# Fitting a minibinder to a MarR-type protein

How does a binder grip a surface of small nonpolar side chains bordered by charges? Alanine and valine offer little area to bury, while charged groups give up water reluctantly unless they find a partner. This is the problem posed by a site on a helix-turn-helix MarR-type domain-containing protein from Pseudonocardiaceae.

Target sequence: MSHPDPAETLRLLSMAKREASHRMEEALRAVGADIDRWRVLSLLVARGGCPMNVVAEHALLLAPKCSKLVDRMVAANLVLRRPDDLDRRRVLIFASARGREALTRWDAAVDEVGAQLAELLGEDAAVLDAVLRRLASGARSDPAASRTAG

Starting minibinder, 64 residues: MDQLEALRAAYERIDSPEKFFYHFNEQYNFDERITEESYAFLREVAGDDEDLRDYVDWLYERYR

This is the structural model for those sequences.
Amino acid sequence: MSHPDPAETLRLLSMAKREASHRMEEALRAVGADIDRWRVLSLLVARGGCPMNVVAEHALLLAPKCSKLVDRMVAANLVLRRPDDLDRRRVLIFASARGREALTRWDAAVDEVGAQLAELLGEDAAVLDAVLRRLASGARSDPAASRTAG
Amino acid sequence: MDQLEALRAAYERIDSPEKFFYHFNEQYNFDERITEESYAFLREVAGDDEDLRDYVDWLYERYR
Repeated sequence: MSHPDPAETLRLLSMAKREASHRMEEALRAVGADIDRWRVLSLLVARGGCPMNVVAEHALLLAPKCSKLVDRMVAANLVLRRPDDLDRRRVLIFASARGREALTRWDAAVDEVGAQLAELLGEDAAVLDAVLRRLASGARSDPAASRTAG
Repeated sequence: MDQLEALRAAYERIDSPEKFFYHFNEQYNFDERITEESYAFLREVAGDDEDLRDYVDWLYERYR
């Protein structure tokens, strides 16, 4: 039985995140991608047109870096900028046809990393997923605790 | 003006591969074939930029 103290648990989580990110970066690099572009395309394919602020928030990027990344992706025809038909003061970003094709390949590389991790974890993979979903939801879904505590 | 001449003139005005392709993507008429000459020029503009080279190859394969 091992039950590390809370500080050790946080350290292990950081180390696991670092290892998973490294494997994803390697897999994406092998197919000519990176995590930032993969996040942008994943969002756009899943949701359709998004304004720049939504793209930046999803990609976990500051606005200037996200804008520069999107410009590079437009140049490579991975995404498109189009005025919003419903609000012409807004510009929406969409995945292009080429971007959708690229994401299919990039997702296959990421799925391979997922398969490697699932093999490593065996029966614990489902348990880990459930725990991680709870951590992600609990931290985000508890604004009353955050307000009263701080 | 033929396809290659138009592409060369556009690049002279912009003289930046990223900005050239940014505007090229807005203006390219996908109803036209890309000639082998224009493909070679686009590859030259893309230079060492892996993303732009991959895009140019994808474009030629699709519209040759």

All structures and outcomes here are computed predictions, and none comes from an experiment.

The site centres on target Val74, Ala75, Ala76 and Asn77, with Arg37, Asp71, Arg72, Arg81, Arg98 and Glu101 around them. The binder initially presents Glu18, Phe21, Tyr22 and Asn25 from helix 2, and Asp51, Leu52, Tyr55, Trp58 and Arg62 from helix 4. Every mutation is in the binder. Each variant is made from, and compared with, the best design so far, called the incumbent.

## Leu52Asn

Bearing Leu52Asn, the binder is predicted to bind far less strongly. Leu52 rests against target Ala75 and Ala76, whereas the variant has no reliable placement. An amide probably pays to shed water beside methyl groups that cannot hydrogen-bond to it.

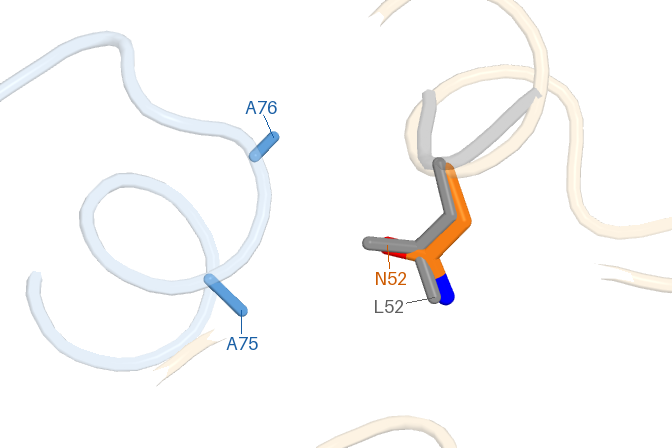
Leu52Asn overlaid on the incumbent's pose, with the old side chain gray, the new one orange and target Ala75 and Ala76 blue. Throughout, dashed lines are the polar contacts of just the one model drawn; the discussion ignores those that don't recur across predictions.

## Glu18Asp

In the model, Glu18Asp renders the binder less sticky. Glu18 lies against target Arg72, while aspartate only grazes target Arg72 and Ala75. The charge is unchanged, which suggests that reach matters.

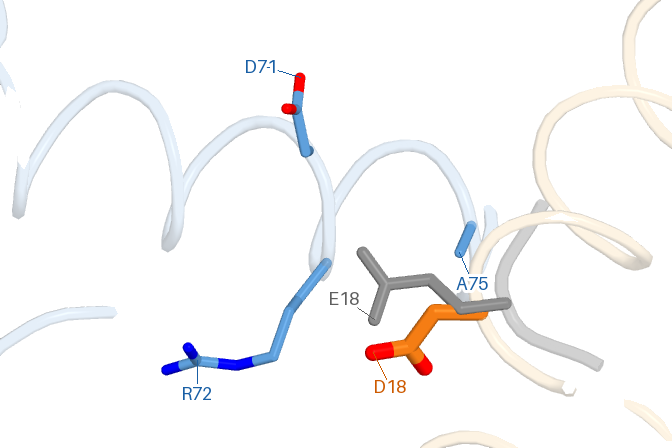
Glu18Asp with target Asp71, Arg72 and Ala75.

## Phe21Tyr + Asp51Trp + Asp54Gln + Trp58Glu

This variant looks like a far worse binder in the prediction, and its position is uncertain. In the incumbent, Phe21 touches target Ala75, Asp51 forms a salt bridge with target Arg37, and Asp54 brushes target Arg98. Binder Trp58 lies against that arginine and hydrogen-bonds to target Glu101. With so much disturbed, no single mutation can be blamed.

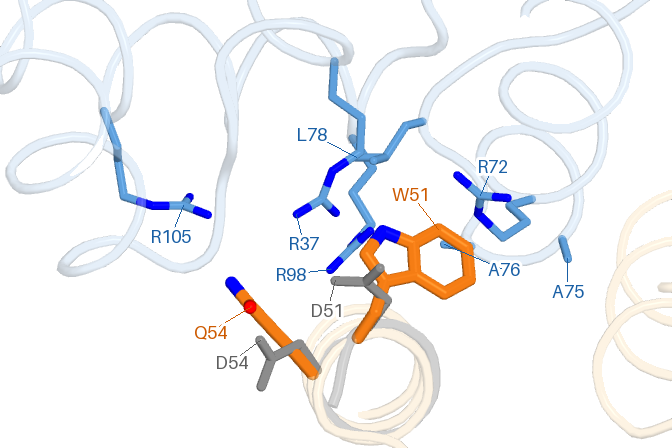
Asp51Trp + Asp54Gln overlaid on the incumbent's pose, near target Arg37, Arg72 and Arg98.

## Glu18Ala

With Glu18Ala introduced, predicted affinity falls. The side chain that meets target Arg72 shrinks to a methyl group, and no dependable complex emerges. As with aspartate, lost reach is a plausible cause.

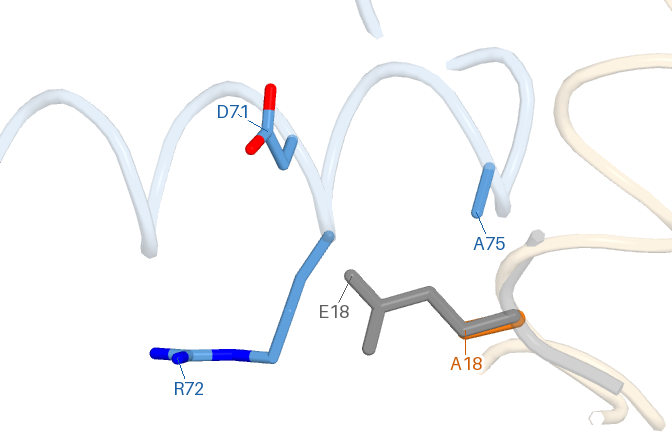
Glu18Ala with target Asp71, Arg72 and Ala75.

## Asn25Phe + Asp51Trp + Asp54Glu + Tyr55Asp

In brief, the prediction for this set is far worse. It removes the hydrogen bonds from Asn25 to the target backbone, the Asp51 salt bridge, and the Tyr55 ring covering target Ala76, Asn77 and Arg98. Any of these losses could explain why the variant finds no clear seat.

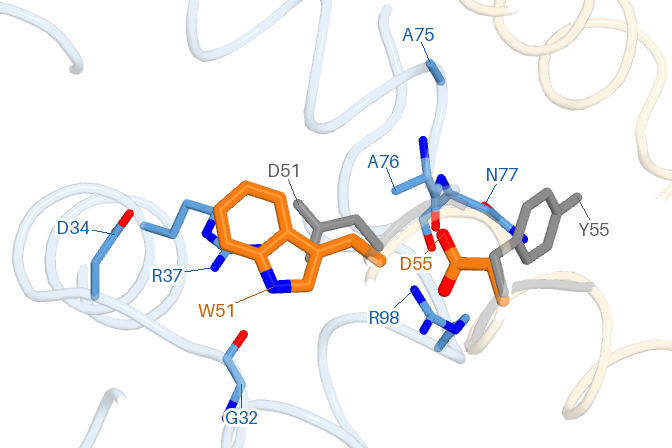
Asp51Trp + Tyr55Asp overlaid on the incumbent's pose, near target Arg37, Ala76, Asn77 and Arg98.

## Asn25Leu

What Asn25Leu does is sharply reduce predicted binding. Asn25 hydrogen-bonds to the backbone of target Val74 and Ala75; with leucine, the binding geometry is unresolved. Leucine is similar in size but cannot make these bonds, pointing to the amide as the useful feature.

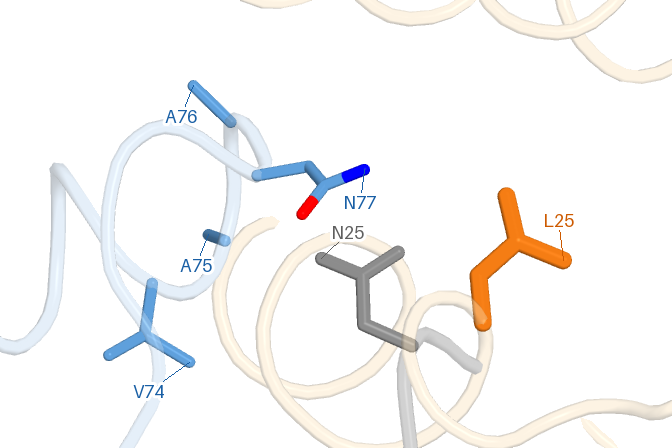
Asn25Leu overlaid on the incumbent's pose, beside target Val74 through Asn77.

## Ile14Thr + Asn29Pro + Leu52Phe + Tyr55Phe

Bearing these mutations, the binder is predicted to bind more strongly, and it replaces the starting design as incumbent. Phe52 keeps leucine's contacts with target Ala75 and Ala76 and also reaches target Arg72. Phe55 covers the same residues as tyrosine, without the hydroxyl. Binder Asn25 gains packing and a hydrogen bond with target Asn77, and binder Asp51 settles against target Arg72.

Loop positions 14 and 29 make no lasting target contact before or after. The broader side chain at 52 is an attractive explanation, but its effect is not isolated.

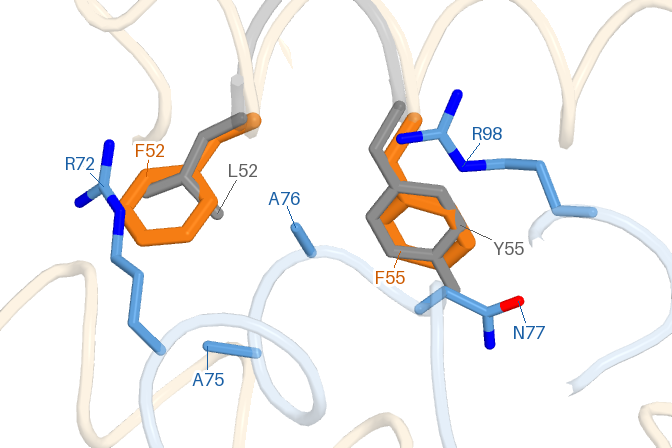
Leu52Phe + Tyr55Phe with target Arg72, Ala75, Ala76, Asn77 and Arg98.

## Glu18Arg + Asp51Ile + Phe52Tyr + Phe55Trp

In the model, this combination renders the binder far less sticky, with no trustworthy placement. Ile51 cannot keep aspartate's salt bridges to target Arg37 and Arg72, and Arg18 puts positive charge where glutamate met target Arg72. Charge mismatch may contribute, as may crowding by the larger rings.

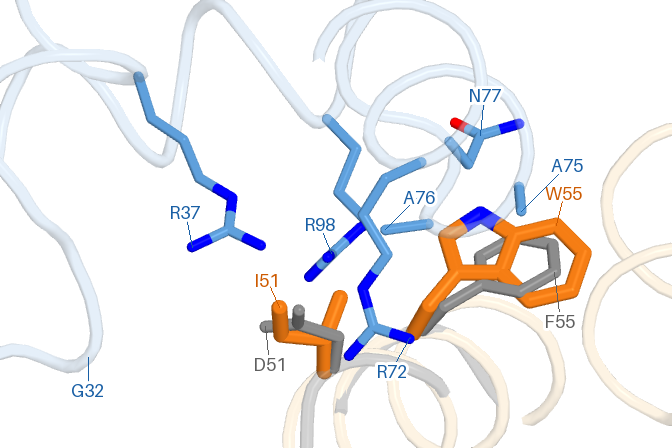
Asp51Ile + Phe55Trp overlaid on the incumbent's pose, near target Arg37, Arg72, Asn77 and Arg98.

## Asn25Tyr

The Asn25Tyr variant looks like a far worse binder in the prediction. Asparagine's hydrogen bonds to target Val74, Ala75 and Asn77 give way to an undefined interface. Tyrosine can hydrogen-bond too, but its hydroxyl probably sits too far out to substitute.

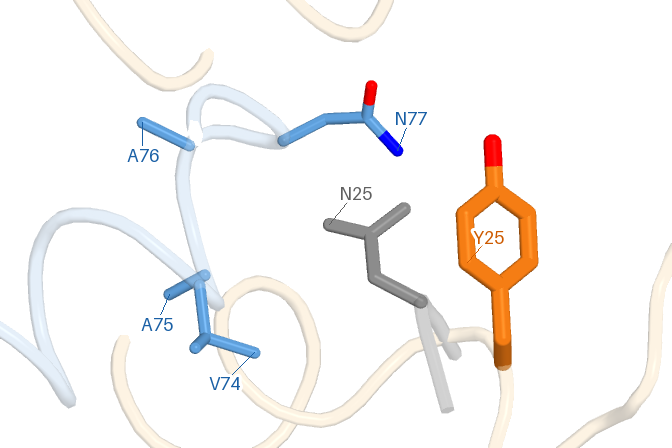
Asn25Tyr overlaid on the incumbent's pose, beside target Val74 through Asn77.

## Tyr28Pro

With Tyr28Pro introduced, predicted affinity rises, and the mutation is carried forward. Neither residue at this loop position holds a steady contact with the target, so contacts do not explain the gain. Proline restricts backbone rotation and might steady the loop after helix 2.

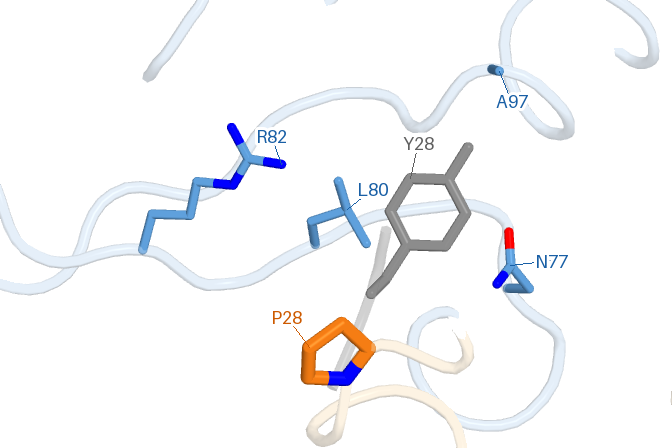
Tyr28Pro with target Asn77, Leu80, Arg82 and Ala97.

## Asp51Gly

Summed up, the prediction for Asp51Gly is far worse. Aspartate bridges target Arg37 and Arg72, while glycine only brushes target Ala76 and Arg98. Binder Phe52 also loses target Arg72, and binder Arg62 loses its salt bridge to target Glu101. Beyond removing a charge, glycine may loosen helix 4.

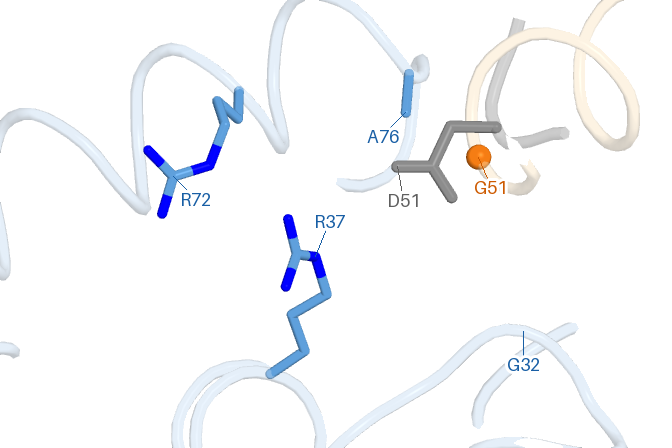
Asp51Gly with target Gly32, Arg37, Arg72 and Ala76.

## Gln3Leu + His23Phe + Phe52Ala + Phe55Tyr

What this set does is greatly reduce predicted binding, leaving the complex ill defined. Gln3 in helix 1 and His23 in helix 2 have no stable target contacts, and Tyr55 restores a starting residue. Suspicion therefore falls on removing the Phe52 ring from target Arg72, Ala75 and Ala76, though that mutation is not tested alone.

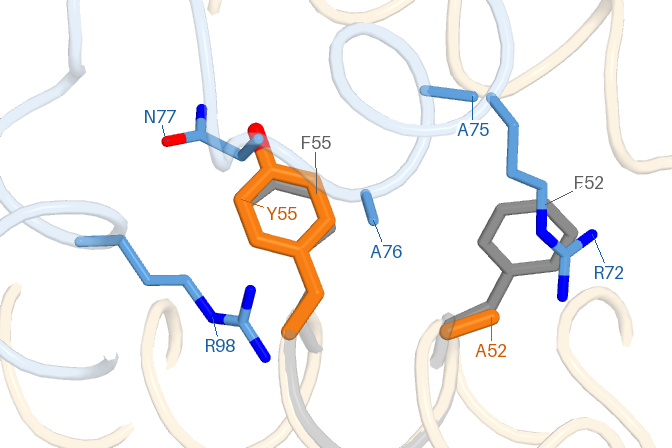
Phe52Ala + Phe55Tyr overlaid on the incumbent's pose, near target Arg72, Ala75, Ala76 and Arg98.

## Glu18Lys + Phe21Tyr + Asn25Asp + Asp49Arg

Bearing these mutations, the binder is predicted to bind far less strongly and cannot be reliably placed. Glu18 and loop residue Asp49 both form salt bridges with target Arg72 in the incumbent, so reversing their charges probably brings repulsion. Asp25 also lacks asparagine's side-chain donor, and Tyr21 adds a hydroxyl to the ring facing target Ala75. These effects cannot be separated.

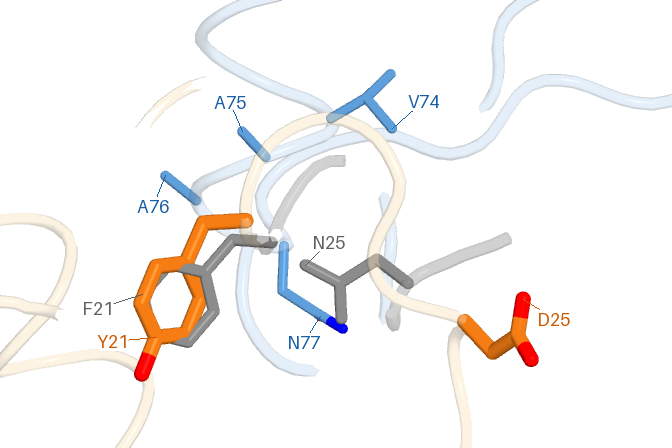
Phe21Tyr + Asn25Asp overlaid on the incumbent's pose, beside target Val74 through Asn77.

## Phe52Tyr

In the model, Phe52Tyr renders the binder less sticky. The ring still touches target Ala75 and Ala76 but loses target Arg72, whose salt bridge to binder Glu18 also disappears. The added hydroxyl may disturb the fit around this arginine.

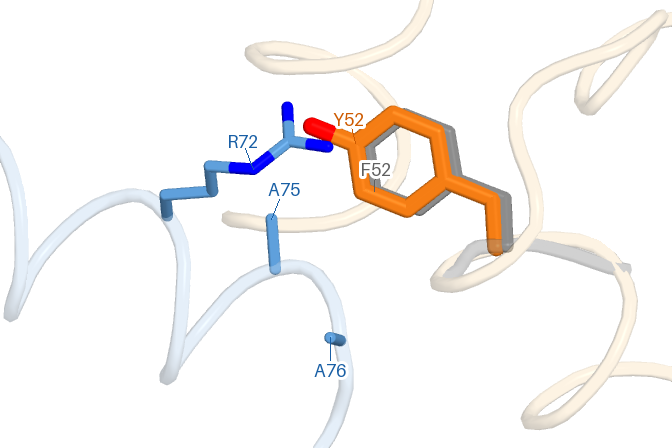
Phe52Tyr with target Arg72, Ala75 and Ala76.

## Tyr22Ile

The Tyr22Ile variant looks like a better binder in the prediction and becomes the incumbent. Isoleucine retains target Asp71 and Val74 and adds Ala75. One helical turn along, binder Glu26 now touches target Val74 and forms a salt bridge with target Arg81.

The smaller, branched side chain may let helix 2 sit more snugly. The gains apparently outweigh losing Glu18's salt bridge to target Arg72 and Phe52's contact with target Ala76.

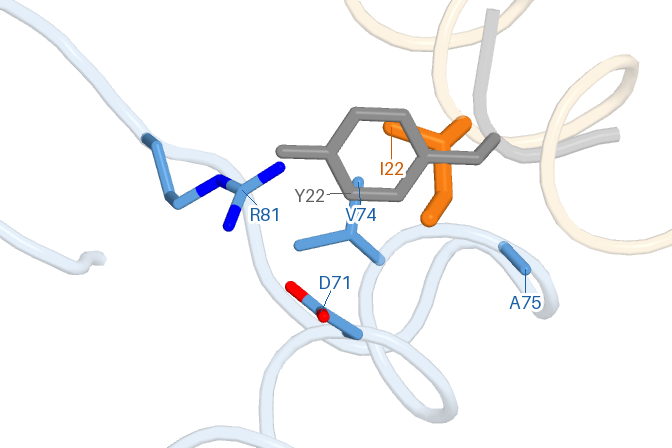
Tyr22Ile with target Asp71, Val74, Ala75 and Arg81.

## Phe52Trp

With Phe52Trp introduced, predicted affinity falls steeply. Phenylalanine touches target Arg72 and Ala75, but tryptophan keeps only Ala75. Packing is also lost between binder Glu26 and target Val74, and between binder Asp51 and target Arg72. The larger ring may prop the surfaces apart.

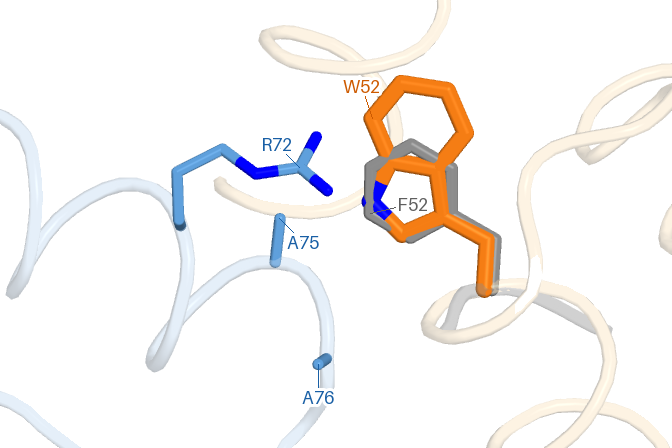
Phe52Trp with target Arg72, Ala75 and Ala76.

## Ile22Leu + Asn25His + Glu26Arg + Asp54Ser

In short, the prediction here is far worse. Leu22 retains only target Val74, His25 grazes that valine without asparagine's hydrogen bonds, and Arg26 loses glutamate's hold on target Val74 and Arg81. Ser54 gains a hydrogen bond to target Arg98, apparently too little to offset the losses along helix 2.

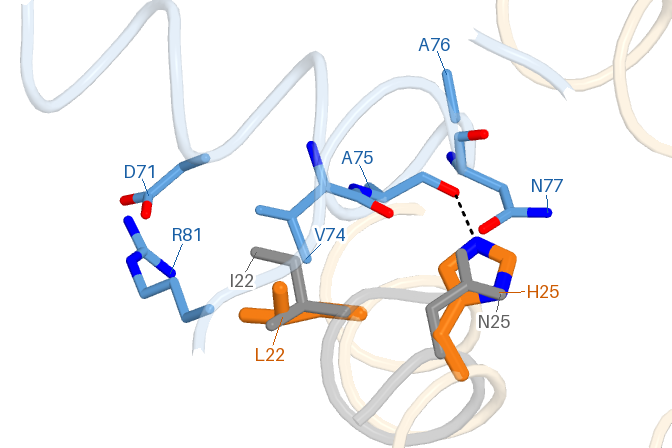
Ile22Leu + Asn25His with target Asp71, Val74, Ala75, Asn77 and Arg81.

## The resulting design and what the target wants

The best design carries Ile14Thr + Tyr22Ile + Tyr28Pro + Asn29Pro + Leu52Phe + Tyr55Phe. It is predicted to bind far better than the starting design, with a confidently modelled interface.

Final sequence: MDQLEALRAAYERTDSPEKFFIHFNEQPPFDERITEESYAFLREVAGDDEDFRDFVDWLYERYR

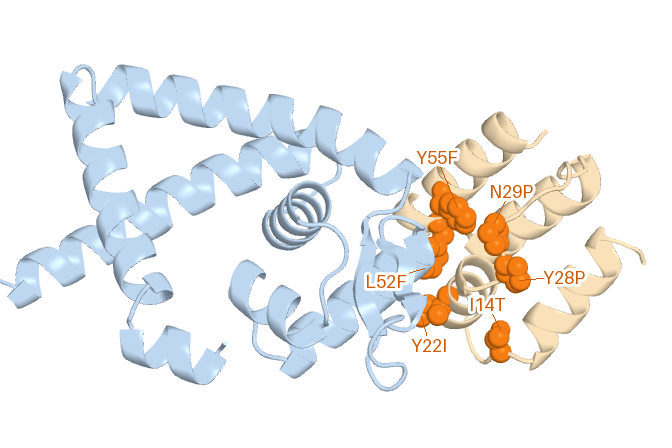
The final complex, with the target pale blue, the binder pale orange and side chains that differ from the start as orange spheres.

The predictions favor nonpolar cover over the target's valine and alanines, supplied by binder Phe21, Ile22, Phe52 and Phe55. Among these, binder Asn25 provides a compact amide for the target backbone and Asn77. Around them, binder acids meet target arginines: Glu26 pairs with Arg81, Asp49 with Arg72, and Asp51 with Arg37 and Arg72. Binder Trp58 adds a ring against target Arg98 and a hydrogen bond to target Glu101. Proline is favored at binder position 28 despite making no steady contact.

The predictions argue against replacing binder Asn25, removing the acid at 51, or exchanging Phe52 for tyrosine or tryptophan; a small polar residue at 52 also fares badly. Shortening binder Glu18 is unfavorable in the starting design, although it is not among the final contacts. Positive charges facing the target's arginines also look best avoided, though that evidence comes only from combined mutations.